The target is a type II secretion system F family protein from Vibrionaceae.

Target sequence: MAQLAANKIRYYRWRGVNQGGKKITGVTLGFQEQEVRAQLTEQMIQVKKIKRTNPSTLDKIRNQMKSSDVTAITRQLATMIESGVPIVQALKLMASSHHKAEVRAVLTQVNTQVEAGASLSKALKSSSPLFDNFYCDLVATGEETGYLGQVFVRLATYREKSDAKRCEAMRSEAMRSDAKRCEA

Starting nanobody, numbered sequentially along the chain: QVQLQESGGGLVQAGGSLRLSCAAAGRSFYVLSMGWFRQAPGKEREFVGTMNWLIDKTYYADSVKGRFIISRDNAKNTVYLQMNSLKPEDTAVYYCAARAYDFRRNRSLDYWGQGTQVTVSS

Predicted starting complex, target first:
């Protein structure tokens, strides 16, 4: 069943009670209901009801992981790893704080697979198509050599330059149509 | 897609120095490593040294260690070979080699330059 770990992210609507006894509700993205229950339990939420639901079009737009999110994630990982933060801790911190639900779910999946013994490159590749072959090949090099921090710096720098060139091209085009897409 | 352009070869007296350069030119690639090989007349091509571009580590053949220094220009995809304390045995055609990720083919490929002659006279 390891090959099926790259299943589609699903929306889960739930109701529960927090540590203070207050009733709370929410929507959490995950690959499986058991994963979502485990995440909520780790947050000290006693789940009363949970069910899979269909996302609205607005939910998809607000929560969807984009290429620019990968660039920001890559820079944050580079910074934390170069400062001596272990990769598992770095992934947990980012997964707990990111504002997009899909980013949280993807990073949680990556971290779970790494904790289970998968290589970071394979965990990334199986968790989102946004971690493309180039990205994962460079990460694999960092794992093999023991220089993950330097590799993430190189990836972050490369992606930031690539994003800047795409923004410049879009602004040149958008003097004809739409100049604000680069802010995403 | 990637083309390697070498320069800096020539004739030099034993004990002298020479600096080779090699630039990677083209589109849609990312350099992973660059380095140098050499081939003397009648001999097989031999490894001289290489630099891993991701981690800035250099590796040298024993015959040149301590005499040859590999460096790079990050902005230009250019590798240099500073050859010091040259010996007649260093006479060879020096080839630049690179491994680069090719974004059009979506994999890493090896590339070779056309070579530059280095002749060390006594």
């Amino acid at each position: 069943m390891a090959q099926l770990a790259a299943n589609k992210i699903r929306y889960y609507r739930w109701r529960g009670v927090n540590q203070g006894g207050k009733k709370i509700t929410g929507v959490t993205l995950g690959f499986q209901e058991q994963e979502v229950r485990a995440q909520l339990t780790e947050q000290m939420i006693q789940v009363k009801k949970i069910k899979r639901t269909n996302p609205s079009t607005l939910d998809k737009i607000r929560n969807q992981m984009k290429s620019s999110d990968v660039t920001a994630i890559t820079r944050q990982l580079a910074t934390m790893i170069e400062s001596g933060v272990p990769i598992v801790q770095a992934l947990k911190l980012m997964a707990s704080s990111h504002h997009k639900a899909e980013v949280r779910a993807v990073l949680t999946q990556v971290n779970t697979q790494v904790e289970a013994g998968a290589s970071l490159s394979k965990a990334l590749k199986s968790s989102s198509p946004l971690f493309d072959n180039f990205y994962c090949d460079l990460v694999a090099t960092g794992e093999e050599t023991g220089y993950l921090g330097q590799v993430f710096v190189r990836l972050a720098t490369y992606r930031e330059k690539s994003d800047a060139k795409r923004c410049e091209a879009m602004r040149s085009e958008a003097m004809r149509s739409d100049a604000k897409r680069c802010e995403a | 897609q990637v083309q390697l352009q070498e320069s800096g070869g020539g004739l030099v007296q034993a004990g002298g120095s020479l600096r080779l350069s090699c630039a990677a030119a083209g589109r849609s690639f990312y350099v992973l490593s660059m380095g140098w090989f050499r081939q003397a007349p009648g001999k097989e091509r031999e490894f001289v040294g290489t630099m891993n571009w991701l981690i800035d580590k250099t590796y040298y053949a024993d015959s040149v260690k301590g005499r040859f220094i590999i460096s790079r220009d990050n902005a230009k995809n250019t590798v240099y070979l500073q050859m010091n304390s040259l010996k007649p045995e260093d006479t060879a055609v020096y080839y630049c080699a690179a491994r680069a990720y090719d974004f059009r083919r979506n994999r890493s490929l090896d590339y070779w330059g056309q070579g530059t002659q280095v002749t060390v006279s006594s």

All structures and outcomes described here come from computation, and none has been measured by experiment.

Compared with the parent sequence, does changing aspartate 56 to glutamate in the binder's CDR2 loop improve binding?

Result: No, predicted binding declines. Asp56 forms a salt bridge with the target's Arg154, whereas the Glu56 variant cannot be placed on the target with confidence. The charge is the same, so the extra methylene may put the carboxylate in a less suitable position.

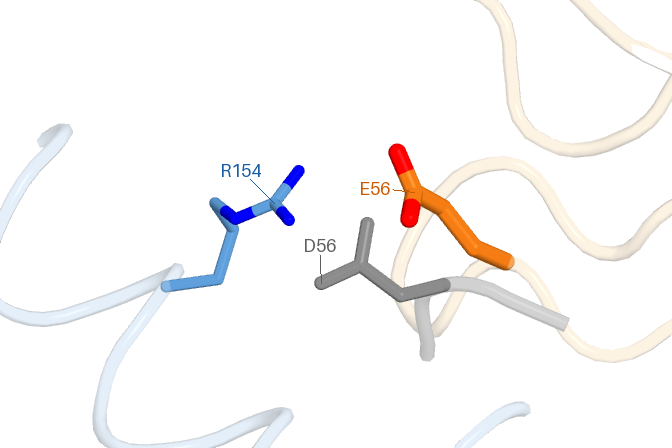
Aspartate 56 to glutamate beside target Arg154, with the old side chain in gray, the new one in orange and the target in blue. The close-ups each come from a single predicted structure, whose polar contacts are dashed; the text counts only contacts that most of the models share.

How does the variant with isoleucine 55 to valine, also in CDR2, bind compared with the parent sequence?

Result: It is predicted to bind more weakly. Ile55 rests against the target's Thr145 and Tyr147, and with valine no reliable binding arrangement emerges. Valine keeps the branched shape but is a carbon shorter, which probably leaves this patch less well covered.

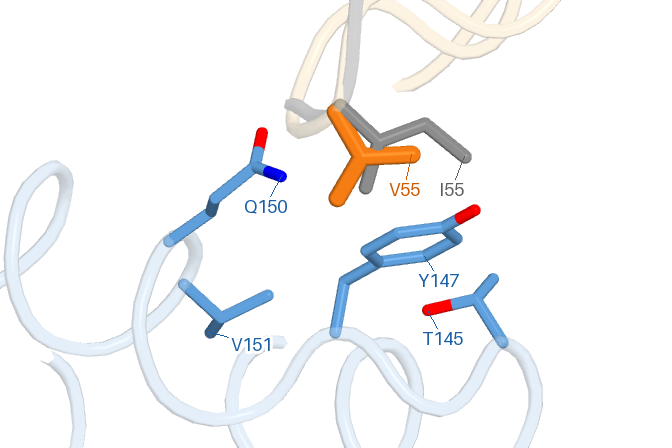
Isoleucine 55 to valine, with target Thr145, Tyr147, Gln150 and Val151.

What is the binding verdict on asparagine 106 to glycine in CDR3?

Result: Indifferent, with no real change predicted, so asparagine stays. Asn106 lies against the target's Asn133, while glycine makes no lasting contact. That suggests the side chain contributes little in this parent sequence.

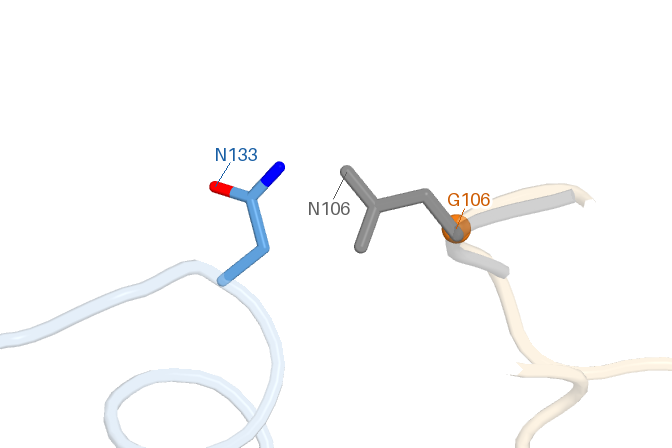
Asparagine 106 to glycine, next to target Asn133.

Suppose phenylalanine 103 to lysine is introduced into CDR3. What happens to binding?

Result: It is expected to weaken greatly. Phe103 nestles against two aromatic target residues, Phe134 and Tyr158, and the lysine variant has no convincing bound structure. A flexible, charged chain is probably a poor substitute for a flat, nonpolar ring on this surface.

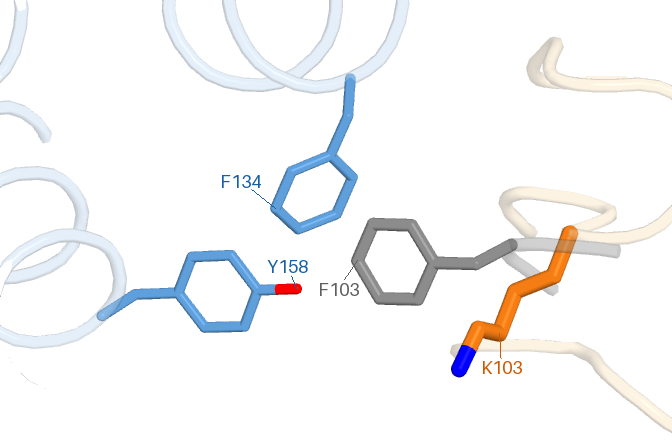
Phenylalanine 103 to lysine, with target Phe134 and Tyr158.

Is lysine 57 to arginine, in CDR2, an improvement or a regression in binding?

Result: Neither; it is predicted to perform on a par, and lysine is retained. Lys57 both leans on the target's Tyr147 and hydrogen bonds to it. Arginine keeps the hydrogen bond without the packing, so either long, positive side chain appears to serve.

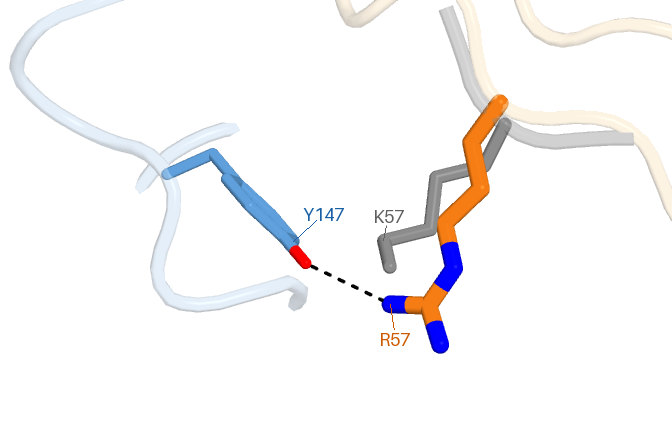
Lysine 57 to arginine, beside target Tyr147.

Is tyrosine 101 to alanine, in CDR3, likely to make the binder stickier?

Result: No, it is predicted to be far less sticky. Tyr101 presses against the target's Phe134, and with alanine the binder's placement becomes uncertain. A lone methyl group presumably cannot replace the broad surface of the ring.

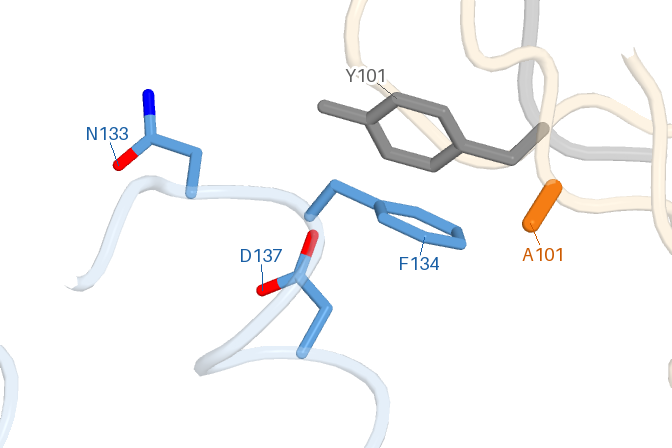
Tyrosine 101 to alanine, with target Asn133, Phe134 and Asp137.

Does changing tyrosine 30 to histidine, in CDR1, improve binding over the parent sequence?

Result: No, predicted binding declines sharply. Tyr30 touches the target's Phe134 and Tyr158, the same pair that the binder's Phe103 meets. The histidine variant yields no dependable complex, perhaps because its smaller, more polar ring suits this aromatic patch poorly.

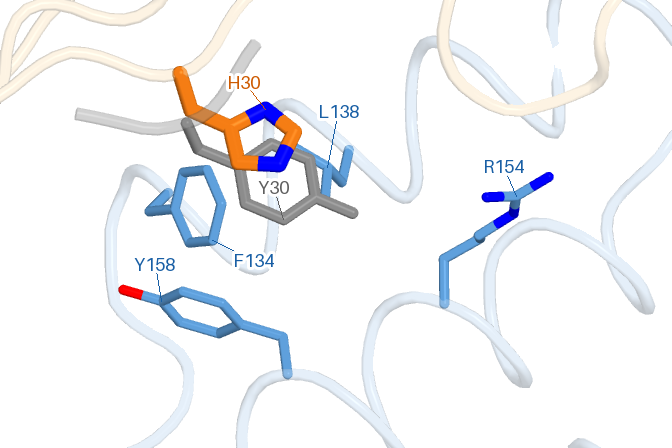
Tyrosine 30 to histidine, with target Phe134, Leu138, Arg154 and Tyr158.

How does the CDR3 variant with tyrosine 101 to methionine compare with the parent sequence?

Result: It binds much more weakly in the prediction. Where tyrosine meets the target's Phe134, methionine leaves no trustworthy structure to inspect. Methionine is sizeable and hydrophobic, so this outcome and that of alanine suggest the position needs the flat, rigid shape of a ring.

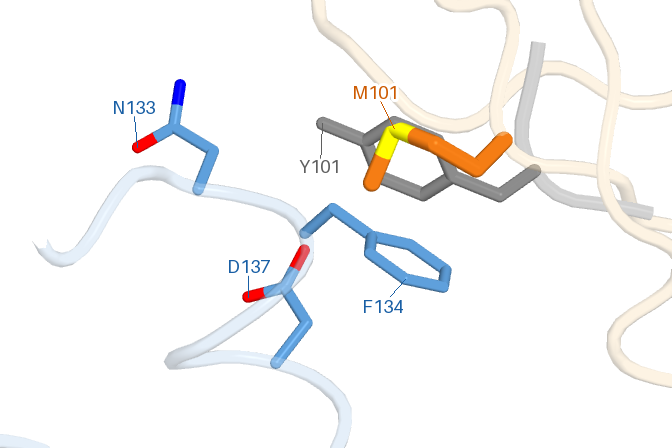
Tyrosine 101 to methionine, near target Asn133, Phe134 and Asp137.

What is the verdict on tyrosine 30 to serine in CDR1?

Result: Unfavorable, with much weaker predicted binding. The change removes the ring that lies against the target's Phe134 and Tyr158, and the binder no longer settles into a clear position. Serine has a hydroxyl too, but is probably too short and polar to stand in for tyrosine.

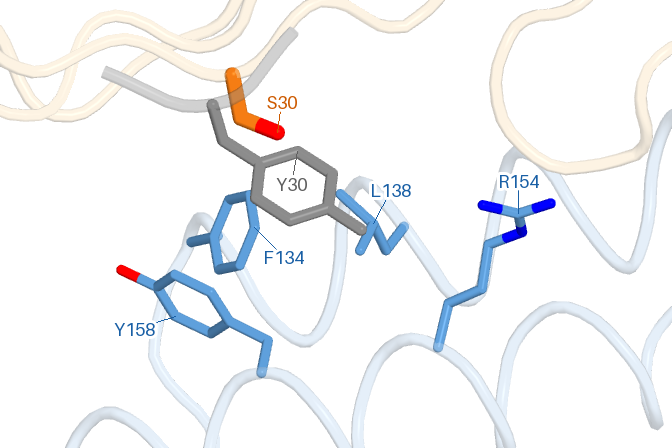
Tyrosine 30 to serine, near target Phe134, Leu138, Arg154 and Tyr158.

Suppose the change in CDR1 is tyrosine 30 to tryptophan. What happens to binding?

Result: It is expected to weaken a great deal. Tyrosine's fit against the target's Phe134 and Tyr158 gives way to an uncertain complex. Tryptophan may be too bulky, and taken with histidine and serine it suggests that the site is selective for tyrosine's size and shape.

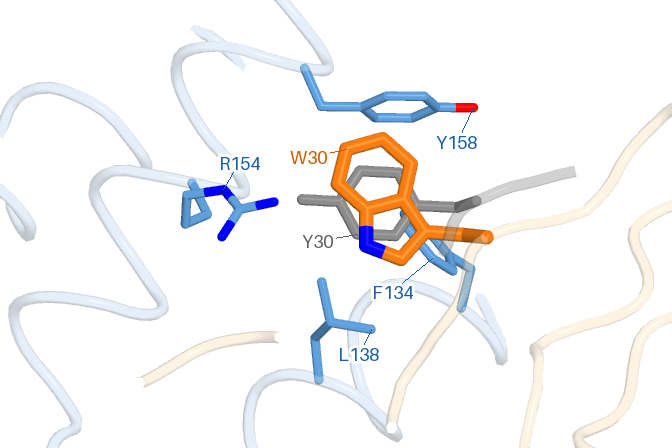
Tyrosine 30 to tryptophan, alongside target Phe134, Leu138, Arg154 and Tyr158.

In terms of binding, is tyrosine 101 to phenylalanine in CDR3 an improvement or a regression?

Result: A predicted improvement, and this variant becomes the parent sequence. Phe101 keeps the contact with the target's Phe134 and also reaches Asn133 and Asp137. Nearby, binder Asn106 gains a backbone hydrogen bond to Asn133, and binder Ser108 gains a hydrogen bond to Asp137. Dropping the hydroxyl while keeping the ring seems to let the loop sit more snugly.

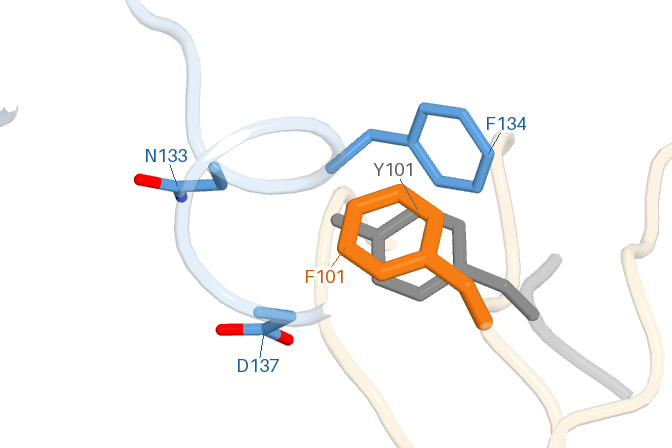
Tyrosine 101 to phenylalanine, with target Asn133, Phe134 and Asp137.

Is serine 108 to phenylalanine, in CDR3, likely to make the binder stickier?

Result: No, it is computed to be much less sticky. Ser108 hydrogen bonds to the target's Asp137, and the variant has no credible docking arrangement. A phenylalanine side chain cannot make that bond, and probably crowds the charged aspartate with nonpolar bulk.

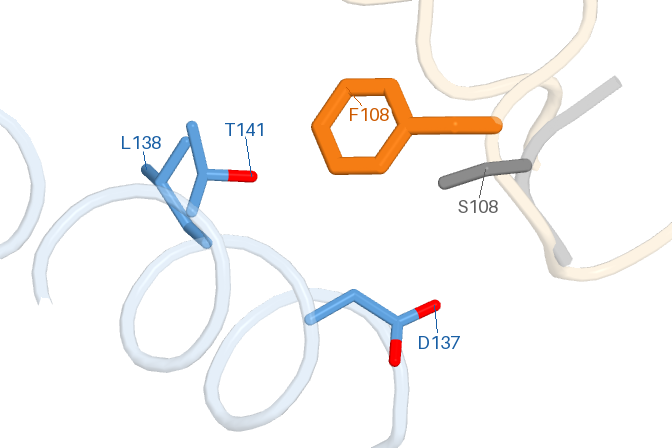
Serine 108 to phenylalanine, with target Asp137, Leu138 and Thr141.

Compared with the parent sequence, does tyrosine 59 to lysine in CDR2 improve binding?

Result: Yes, predicted binding improves, and Lys59 is carried forward with Phe101. Neither tyrosine nor lysine holds a steady contact with the target in this comparison, so the contacts do not explain the gain.

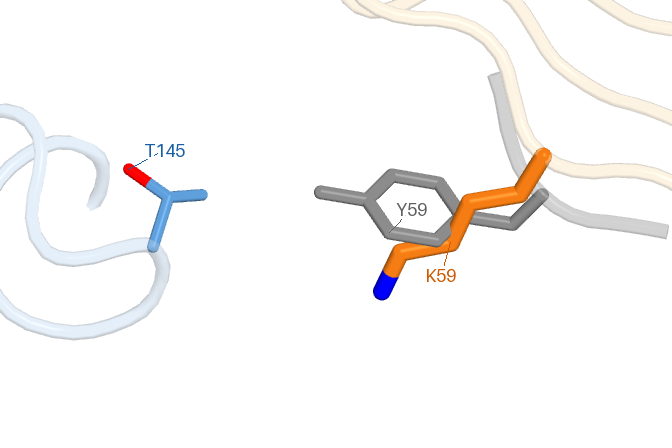
Tyrosine 59 to lysine, shown with target Thr145.

How does the variant with phenylalanine 101 to tyrosine, in CDR3, bind compared with this parent sequence?

Result: It is predicted to bind more weakly. Tyrosine still touches the target's Asn133 and Phe134 and adds a hydrogen bond to the Phe134 backbone, but loses contact with Asp137. Binder Asn106 also stops resting on Asn133, and binder Ser108 loses its bond to Asp137. The added hydrogen bond apparently does not repay these losses along the loop.

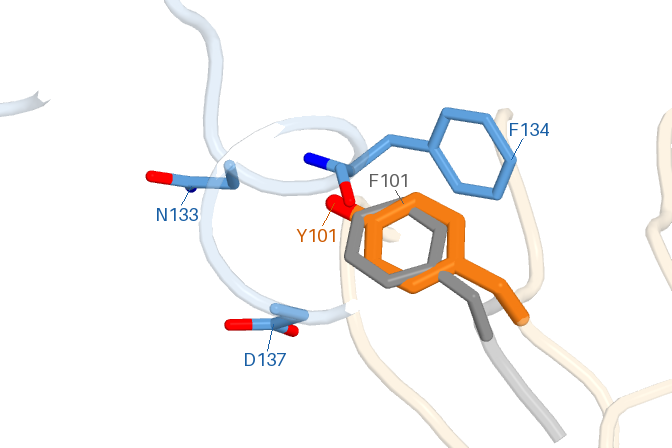
Phenylalanine 101 to tyrosine, with target Asn133, Phe134 and Asp137.

What is the binding verdict on isoleucine 55 to leucine in CDR2?

Result: Unfavorable, with far weaker binding predicted. Both side chains lie against the target's Thr145, Tyr147 and Gln150, so the contacts alone do not account for the drop. Since valine also does worse, the position may depend on isoleucine's particular combination of length and branching.

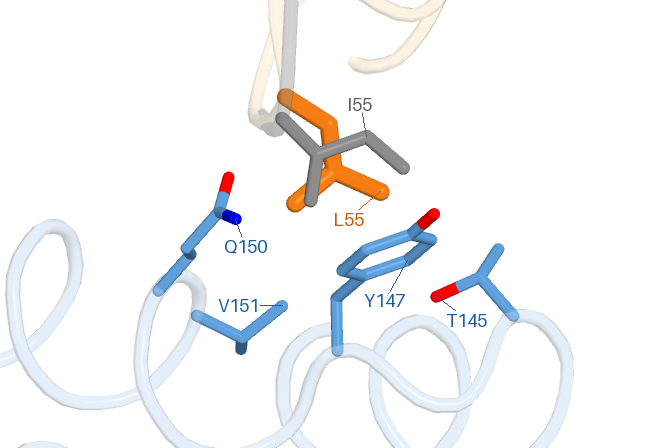
Isoleucine 55 to leucine, with target Thr145, Tyr147, Gln150 and Val151.

Suppose asparagine 52 to leucine is introduced into CDR2. What happens to binding?

Result: It is expected to improve, and Leu52 joins the parent sequence. Asn52 only grazes the target's Thr141 and Thr145, whereas leucine sits against Thr145 and Tyr147. A nonpolar side chain plausibly suits the threonine methyl and tyrosine ring better than an amide does.

Other binder contacts shift too. Ile55 trades target Thr145 for Val151, while Lys59 now rests on Thr145 and hydrogen bonds to its backbone. The binder's Tyr30 and Leu54 lose touch with target Tyr158 and Thr141, respectively.

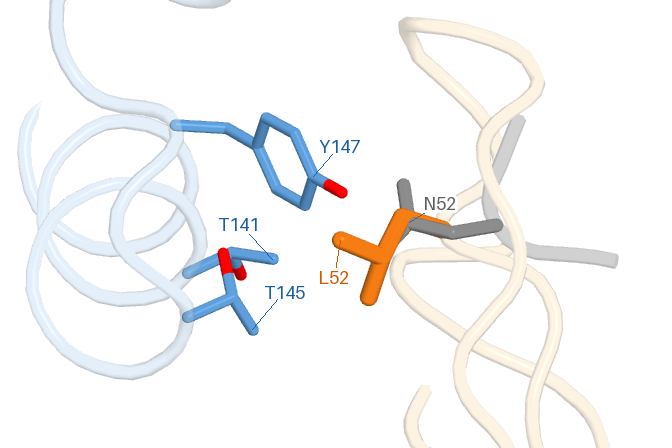
Asparagine 52 to leucine, with target Thr141, Thr145 and Tyr147.

Is phenylalanine 101 to alanine, in CDR3, an improvement or a regression over the parent sequence?

Result: A large predicted regression. Phe101 spans the target's Asn133, Phe134 and Asp137, and without its ring no well-defined complex is found. The gains in CDR2 do not appear to make this ring dispensable.

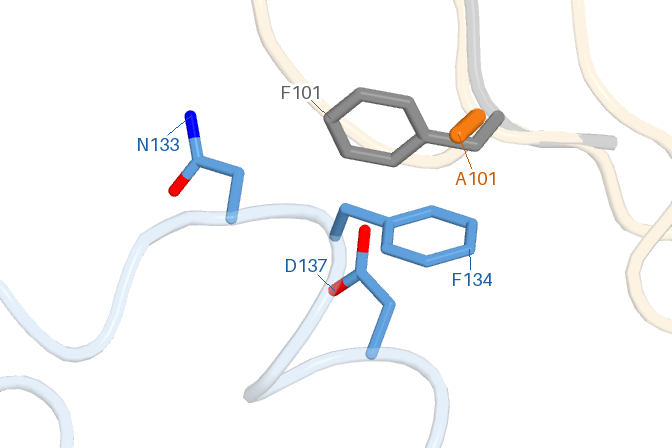
Phenylalanine 101 to alanine, near target Asn133, Phe134 and Asp137.

Is phenylalanine 101 to valine, at the same CDR3 position, likely to make the binder stickier?

Result: No, it is predicted to be far less sticky. The ring that meets the target's Asn133, Phe134 and Asp137 is gone, and the binder's position is in doubt. Valine is hydrophobic but short and branched, and like alanine and methionine it probably lacks the flat face this site favors.

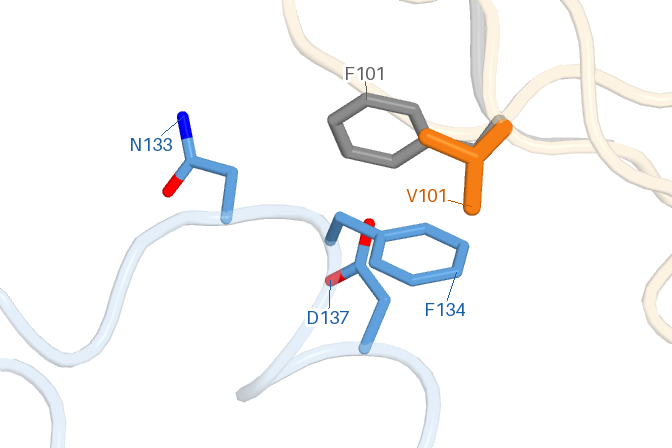
Phenylalanine 101 to valine, alongside target Asn133, Phe134 and Asp137.

The best design overall combines asparagine 52 to leucine, tyrosine 59 to lysine and tyrosine 101 to phenylalanine, and is predicted to bind far better than the starting nanobody, with a confidently modelled interface.

Final sequence: QVQLQESGGGLVQAGGSLRLSCAAAGRSFYVLSMGWFRQAPGKEREFVGTMLWLIDKTKYADSVKGRFIISRDNAKNTVYLQMNSLKPEDTAVYYCAARAFDFRRNRSLDYWGQGTQVTVSS

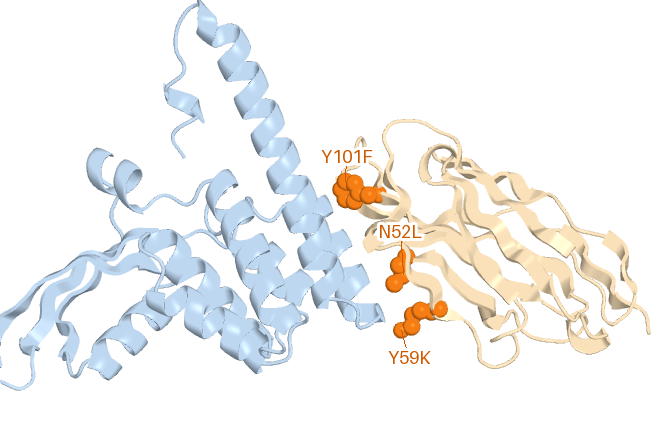
The whole final complex, with the target in pale blue, the binder in pale orange and the side chains that differ from the start as orange spheres.

Against this target, the predictions favor a cluster of binder rings around the target's Phe134: tyrosine at 30 and phenylalanine at both 101 and 103. They also favor aliphatic side chains in CDR2, with Leu52 on target Thr145 and Tyr147, and Ile55 on target Tyr147, Gln150, Val151 and Arg154. Polar binder residues complete the interface. Ser108 hydrogen bonds to target Asp137, and Lys59 to the backbone of target Thr145. In the final model, binder Leu32 and Leu54 also cover target Leu138, and binder Arg99 forms a salt bridge with target Glu144, though no variant tests these positions.

The predictions argue against removing any ring in the cluster, replacing the binder's Tyr30 with histidine or tryptophan, restoring the hydroxyl at 101, or putting a bulky nonpolar group at 108. Even conservative changes are disfavored at Ile55 and, in the starting design, at Asp56, although its salt bridge is absent from the final interface. Binder positions 57 and 106 appear more forgiving, accepting arginine and glycine, respectively, in the starting design with little predicted effect.